# Mutating a minibinder against a SpoVG family protein

The starting design is a 75-residue minibinder that sits against a septation protein of the SpoVG family from Candidatus Pseudoruminococcus. All structures and binding changes here are computed predictions, not observations.

Target: MTITDIVIETEEVQNAKPQRRLAKARIVIDGSLKINDIQILKNNKRMFVEFPCPQGNSSNPYIIPLNRNIRAYIEREIIGKYLSERKWHNDMS

Starting design: MKPKISFDPDKGLELIFDSPNKSELLDDIRSLAYEAYKKNGGKISKIQLRSLEILAEFVPSEELEKLIKEIKKNQ

The binder's second strand pairs with target Ser32, Lys34 and Asn36 through backbone hydrogen bonds. The following loop and first helix reach target Tyr62, while the second helix covers a nonpolar patch including target Ile29, Leu33 and Ile35.

Each step mutates the reference, the best binder so far.

## Step 1: K22G, K39E, P60E

Q: Are these mutations predicted to make the binder stick better?

A: No, predicted binding is far worse. Binder Lys22 had rested against target Pro54 and Tyr62, and Pro60 against target Leu66, while Lys39 had no lasting contact. No reliable pose emerges now. Glycine may loosen the first helix, but its effect is not isolated.

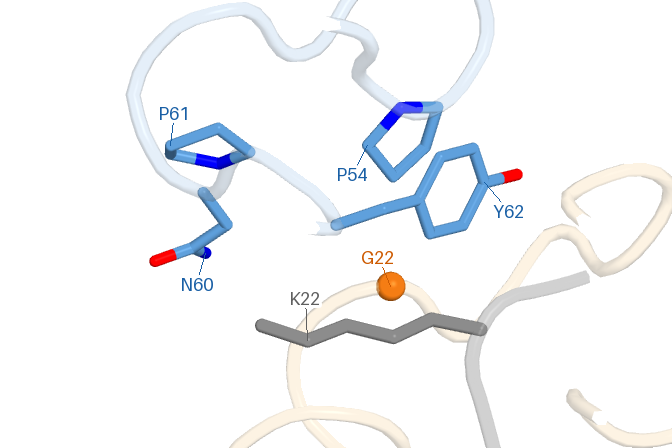
K22G, with the old side chain gray, the new residue orange, and target Pro54, Asn60, Pro61 and Tyr62 blue. Only one of the repeated predictions is pictured each time, with dashes for its possible hydrogen bonds; the discussion ignores those that don't recur across predictions.

## Step 2: L13E, L15Y, A56E

Q: Is the prediction stronger, weaker or unchanged binding?

A: Much weaker. Binder Leu13 and Leu15 had paired with the target strand and covered its Leu33, while Ala56 grazed target Leu66. The binder shifts, and no replacement holds a contact. Charge and extra bulk probably suit the leucines' nonpolar site poorly.

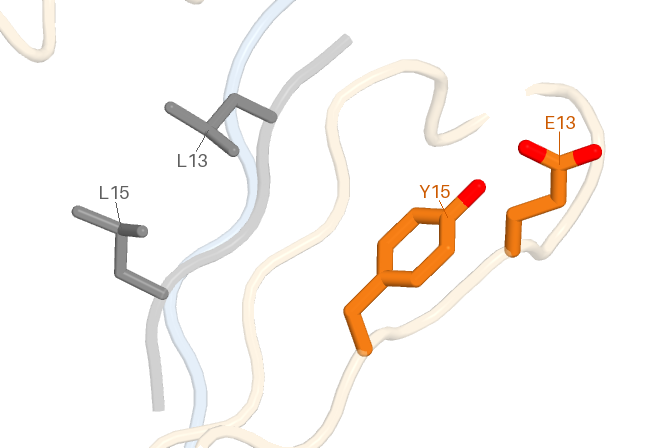
L15Y and L13E, with the old binder laid onto the new pose.

## Step 3: E14K, I16F, A56F

Q: True or false: this variant and the reference should bind about equally?

A: False; the variant is predicted to bind worse. Binder Lys14 loses glutamate's salt bridge to target Lys34 and hydrogen bond to target Asn36, and the like charges may repel. Binder Phe16 still meets target Asn36, while Phe56 finds no steady partner.

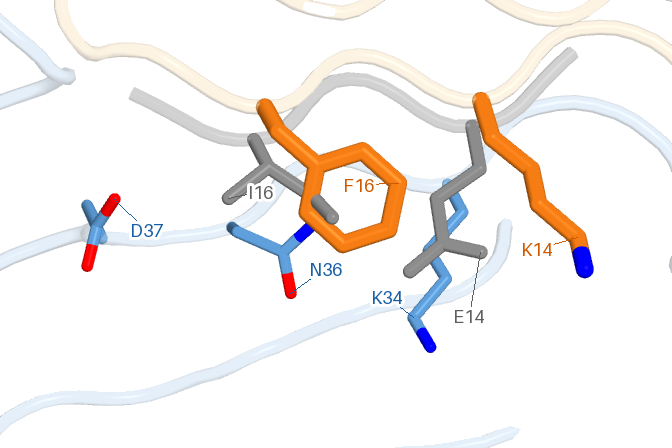
E14K and I16F beside target Lys34, Asn36 and Asp37.

## Step 4: E14S, E57V, F58A

Q: Gain, loss or neutral for predicted binding?

A: A large loss, with no dependable pose. Binder Phe58 had nestled among target Ile29, Ile35, Ile63, Ile64, Pro65 and Ile74, a pocket alanine probably cannot fill. The binder also gives up Glu14's charge and alters its contact point with target Met1 at position 57.

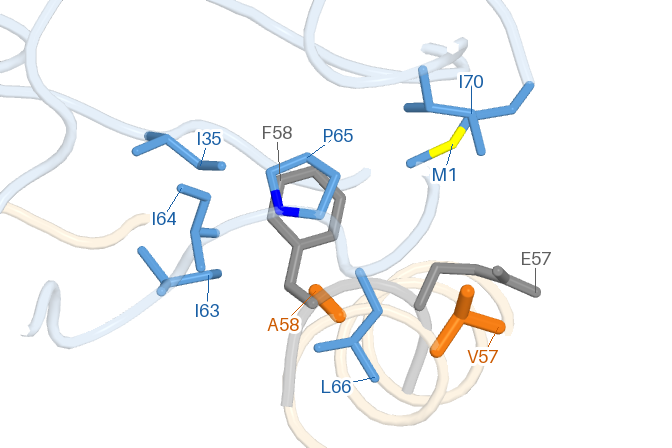
F58A and E57V near target Met1, Ile35, Ile63 and Leu66.

## Step 5: K22P, L25F, P60N

Q: Does this set improve predicted binding?

A: Yes, and it becomes the reference. Binder Pro22 stays against target Pro54 and Tyr62 despite losing a backbone hydrogen bond. Binder Phe25 and Asn60 only brush the target, while Phe58 gains a backbone hydrogen bond to target Ile64. Proline may steady the start of the helix.

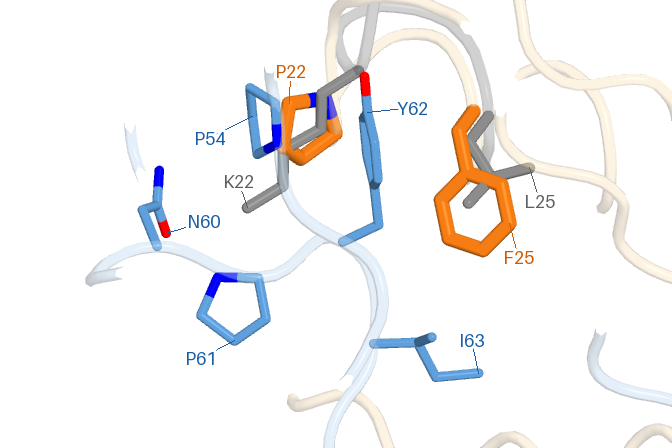
K22P and L25F near target Pro54, Tyr62 and Ile63.

## Step 6: L13F, E14Y, F58N

Q: Stronger binder, weaker binder or no change?

A: Far weaker in the prediction, and its placement is uncertain. Binder Leu13 had lain against target Leu33, and Glu14 had paired with target Lys34. Aromatic rings may crowd that strand, while polar Asn58 seems a poor match for the target's isoleucines.

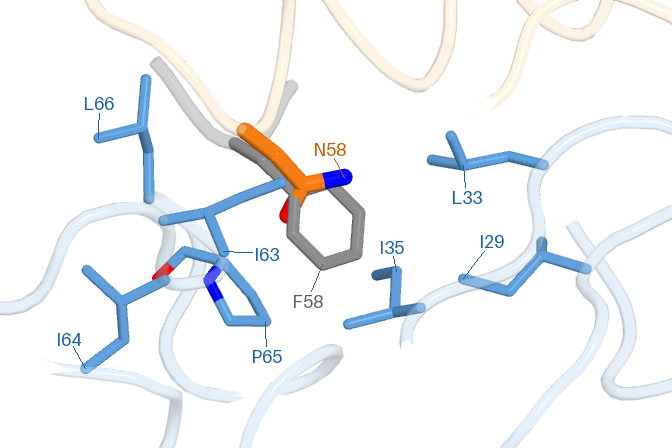
F58N laid onto the earlier pose, near target Ile29, Ile35 and Ile63.

## Step 7: F17L, I54W, F58R

Q: Predicted binding matches the reference: true or false?

A: False; it is far worse, with no trustworthy pose. Binder Phe17 had touched target Pro52, Tyr62 and Ile63, and Ile54 had covered target Ile29 and Leu33. Tryptophan may be too large there, and Arg58 would bring charge into the nonpolar pocket.

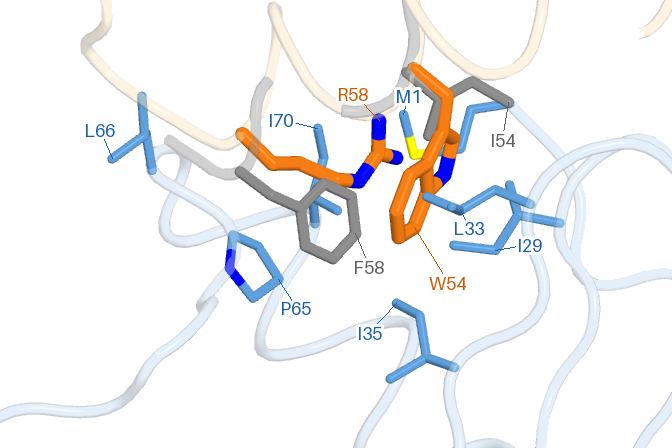
F58R and I54W laid onto the earlier pose, near target Ile29, Leu33 and Ile35.

## Step 8: K11L, R50H, S51N

Q: Is this a computed gain, loss or neutral change?

A: A large loss, leaving the pose unresolved. Binder Arg50 had formed a salt bridge with target Asp30, while Ser51 and, faintly, Lys11 met target Ser32. Histidine, shorter and mostly uncharged, is unlikely to preserve that bridge.

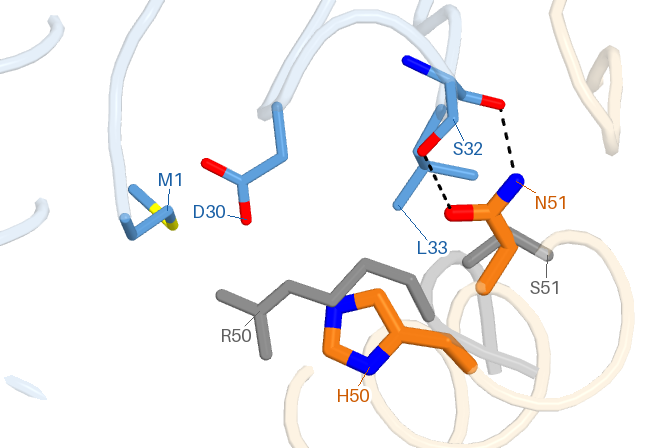
R50H and S51N beside target Asp30, Ser32 and Leu33.

## Step 9: P20M, E57P, F58D

Q: Should this variant hold the target more tightly?

A: No, predicted binding is far worse, with no settled pose. Binder Pro20 had little contact, but Glu57 had a backbone hydrogen bond to target Leu66. Proline may distort that helix end, and burying Asp58 would probably be costly.

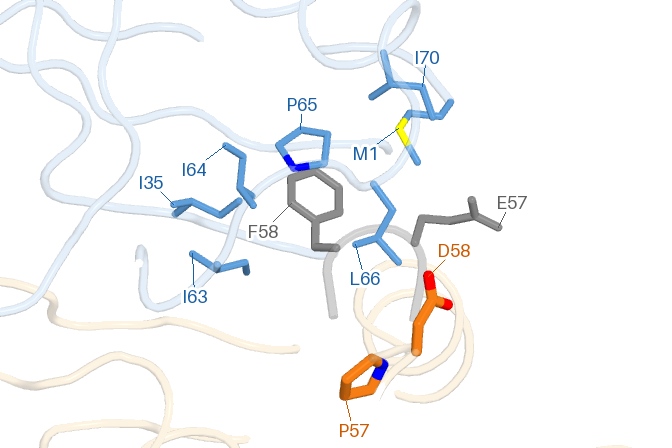
F58D and E57P laid onto the earlier pose, near target Met1, Ile64 and Leu66.

## Step 10: K11L, L13M, V59Y

Q: Does modelled binding strengthen, weaken or stay level?

A: It weakens greatly. Binder Leu11 and Met13 retain the old contacts, and Tyr59 stays on target Ile63, adding a hydrogen bond to target Tyr62. However, the binder's backbone bonds to target Ile64 and Leu66 disappear, perhaps because tyrosine displaces the helix end.

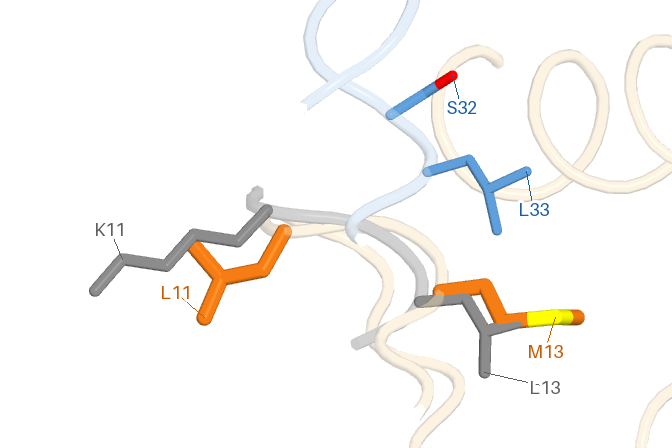
L13M and K11L beside target Ser32 and Leu33.

## Step 11: L13K, I54P, A56S

Q: True or false: expected binding stays about the same?

A: False; it is far worse, and the binder cannot be reliably placed. Binder Leu13 and Ile54 had both covered target Leu33, whereas Ala56 was peripheral. Lysine puts charge by that nonpolar surface, and proline probably disrupts the second helix.

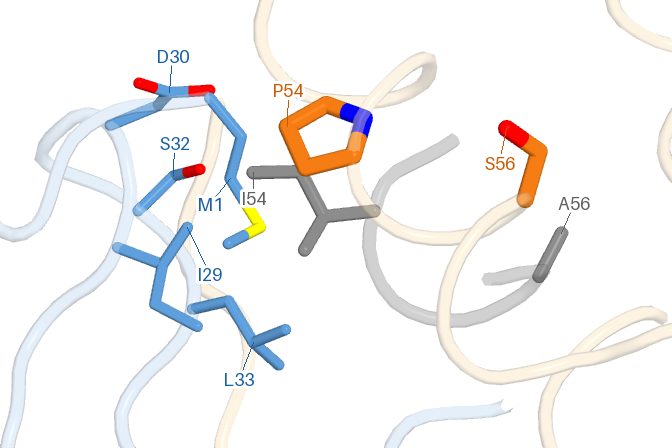
I54P and A56S near target Ile29, Asp30 and Leu33.

## Step 12: L15R, I16E, F58D

Q: Which label fits the prediction: gain, loss or neutral?

A: Loss, by a wide margin, with no credible pose. Binder Leu15 had met target Leu33, Ile16 had met target Asn36, and Phe58 had filled the pocket. Charging all three likely sacrifices much hydrophobic packing.

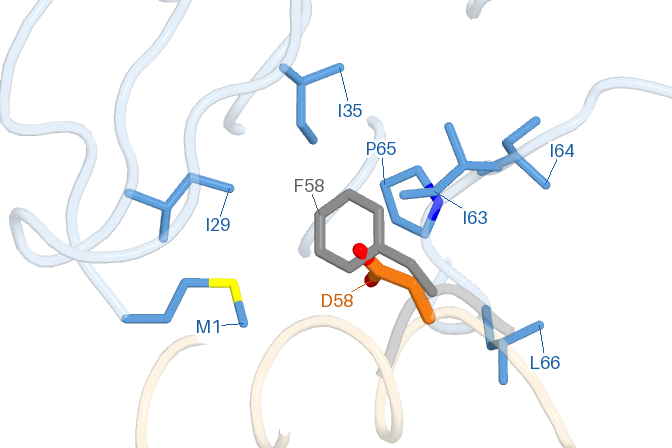
F58D laid onto the earlier pose, near target Ile29, Ile35 and Pro65.

## Step 13: L15T, I16W, F58L

Q: Is better binding expected here?

A: No, predicted binding is worse. Binder Thr15 keeps the strand pairing but leaves target Leu33, and Trp16 stays on target Asn36. Binder Leu58 reaches target Met1 and Pro65 but no longer packs against the isoleucines, suggesting that size matters alongside hydrophobicity.

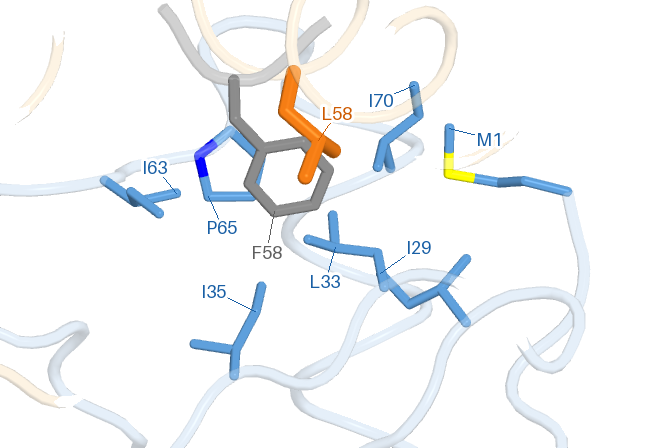
F58L near target Met1, Ile35, Ile63 and Pro65.

## Step 14: D10E, P20K, E57Q

Q: Which bin fits: stronger, weaker or unchanged?

A: Stronger in the prediction, so this becomes the reference. Binder Gln57 keeps glutamate's contacts with target Met1 and Leu66, while Glu10 and Lys20 remain marginal. Elsewhere, binder Phe17 gains target Ile35 and Asn36 but loses its bond to target Asp37. The mutated residues' contacts do not explain the gain.

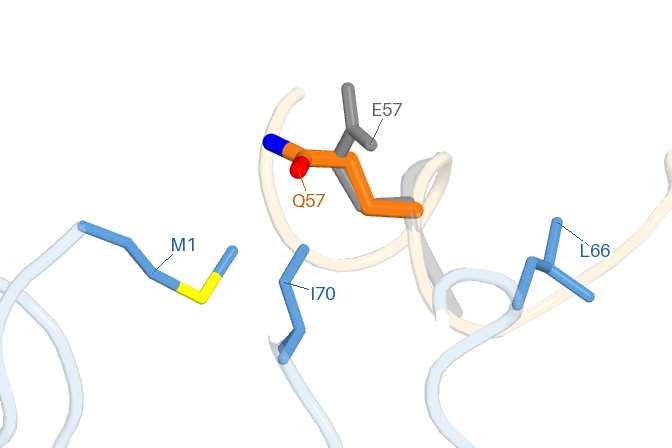
E57Q beside target Met1, Leu66 and Ile70.

## Step 15: F25L, I47R, N60Y

Q: The variant ties with the reference: true or false?

A: False; predicted binding is far worse. Binder Leu25 and Tyr60 keep similar contacts, and Arg47 stays on target Ser32 while adding a hydrogen bond to target Gly31. Binder Ser51 loses target Leu33, and Phe58 loses target Met1, which hardly explains so large a drop.

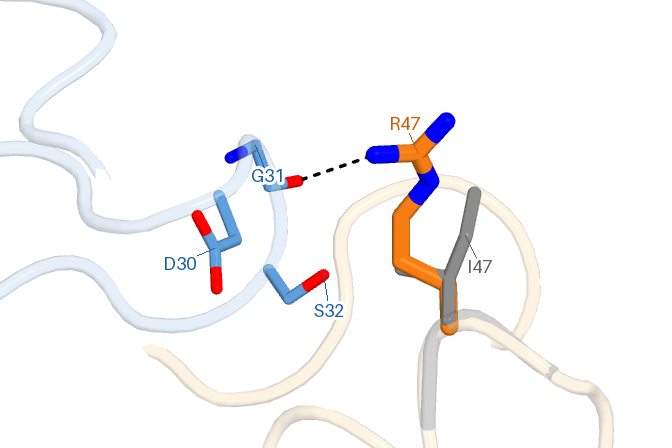
I47R beside target Asp30, Gly31 and Ser32.

## Step 16: D18Q, D27Q, I47P

Q: Gain, loss or neutral for modelled binding?

A: Gain, and these mutations are kept. Neither glutamine holds a target contact, and binder Pro47 touches target Ser32 more lightly than isoleucine did. Binder Pro22 newly meets target Asn60, but the cause of the gain is unclear.

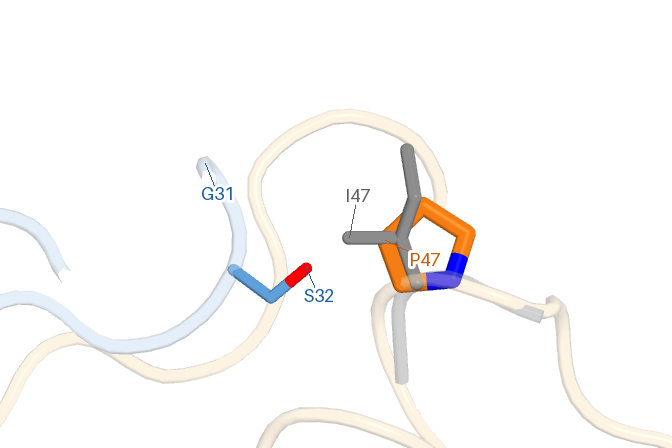
I47P beside target Gly31 and Ser32.

## What this target wants

The best design combines steps 5, 14 and 16 and is predicted to bind far better than the start, with a confidently modelled interface.

Final design: MKPKISFDPEKGLELIFQSKNPSEFLQDIRSLAYEAYKKNGGKISKPQLRSLEILAQFVNSEELEKLIKEIKKNQ

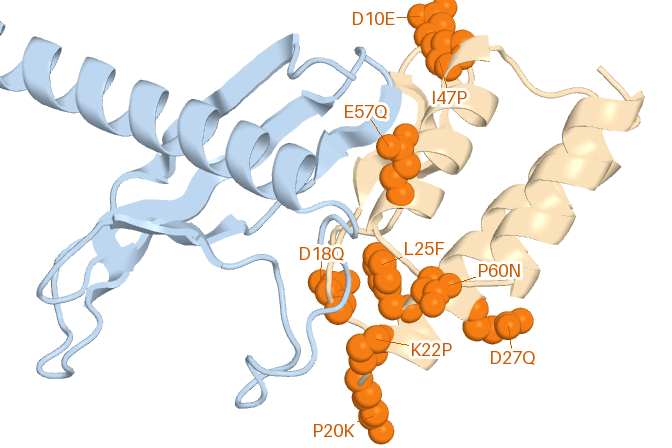
The final complex, with the target pale blue, the binder pale orange and mutated side chains as orange spheres.

The predictions favor keeping the binder's nonpolar contacts: Leu13, Leu15 and Ile54 over target Leu33, Phe17 by target Tyr62 and Ile63, and aromatic Phe58 in the isoleucine pocket. They also favor acidic Glu14 opposite target Lys34 and basic Arg50 opposite target Asp30.

Predicted gains come around the edges, in sets containing binder Pro22, Phe25, Pro47 and Gln57, though no mutation is tested alone. The predictions argue against charging the nonpolar positions, shrinking Phe58, removing either salt bridge, or placing proline at binder position 54 or 57.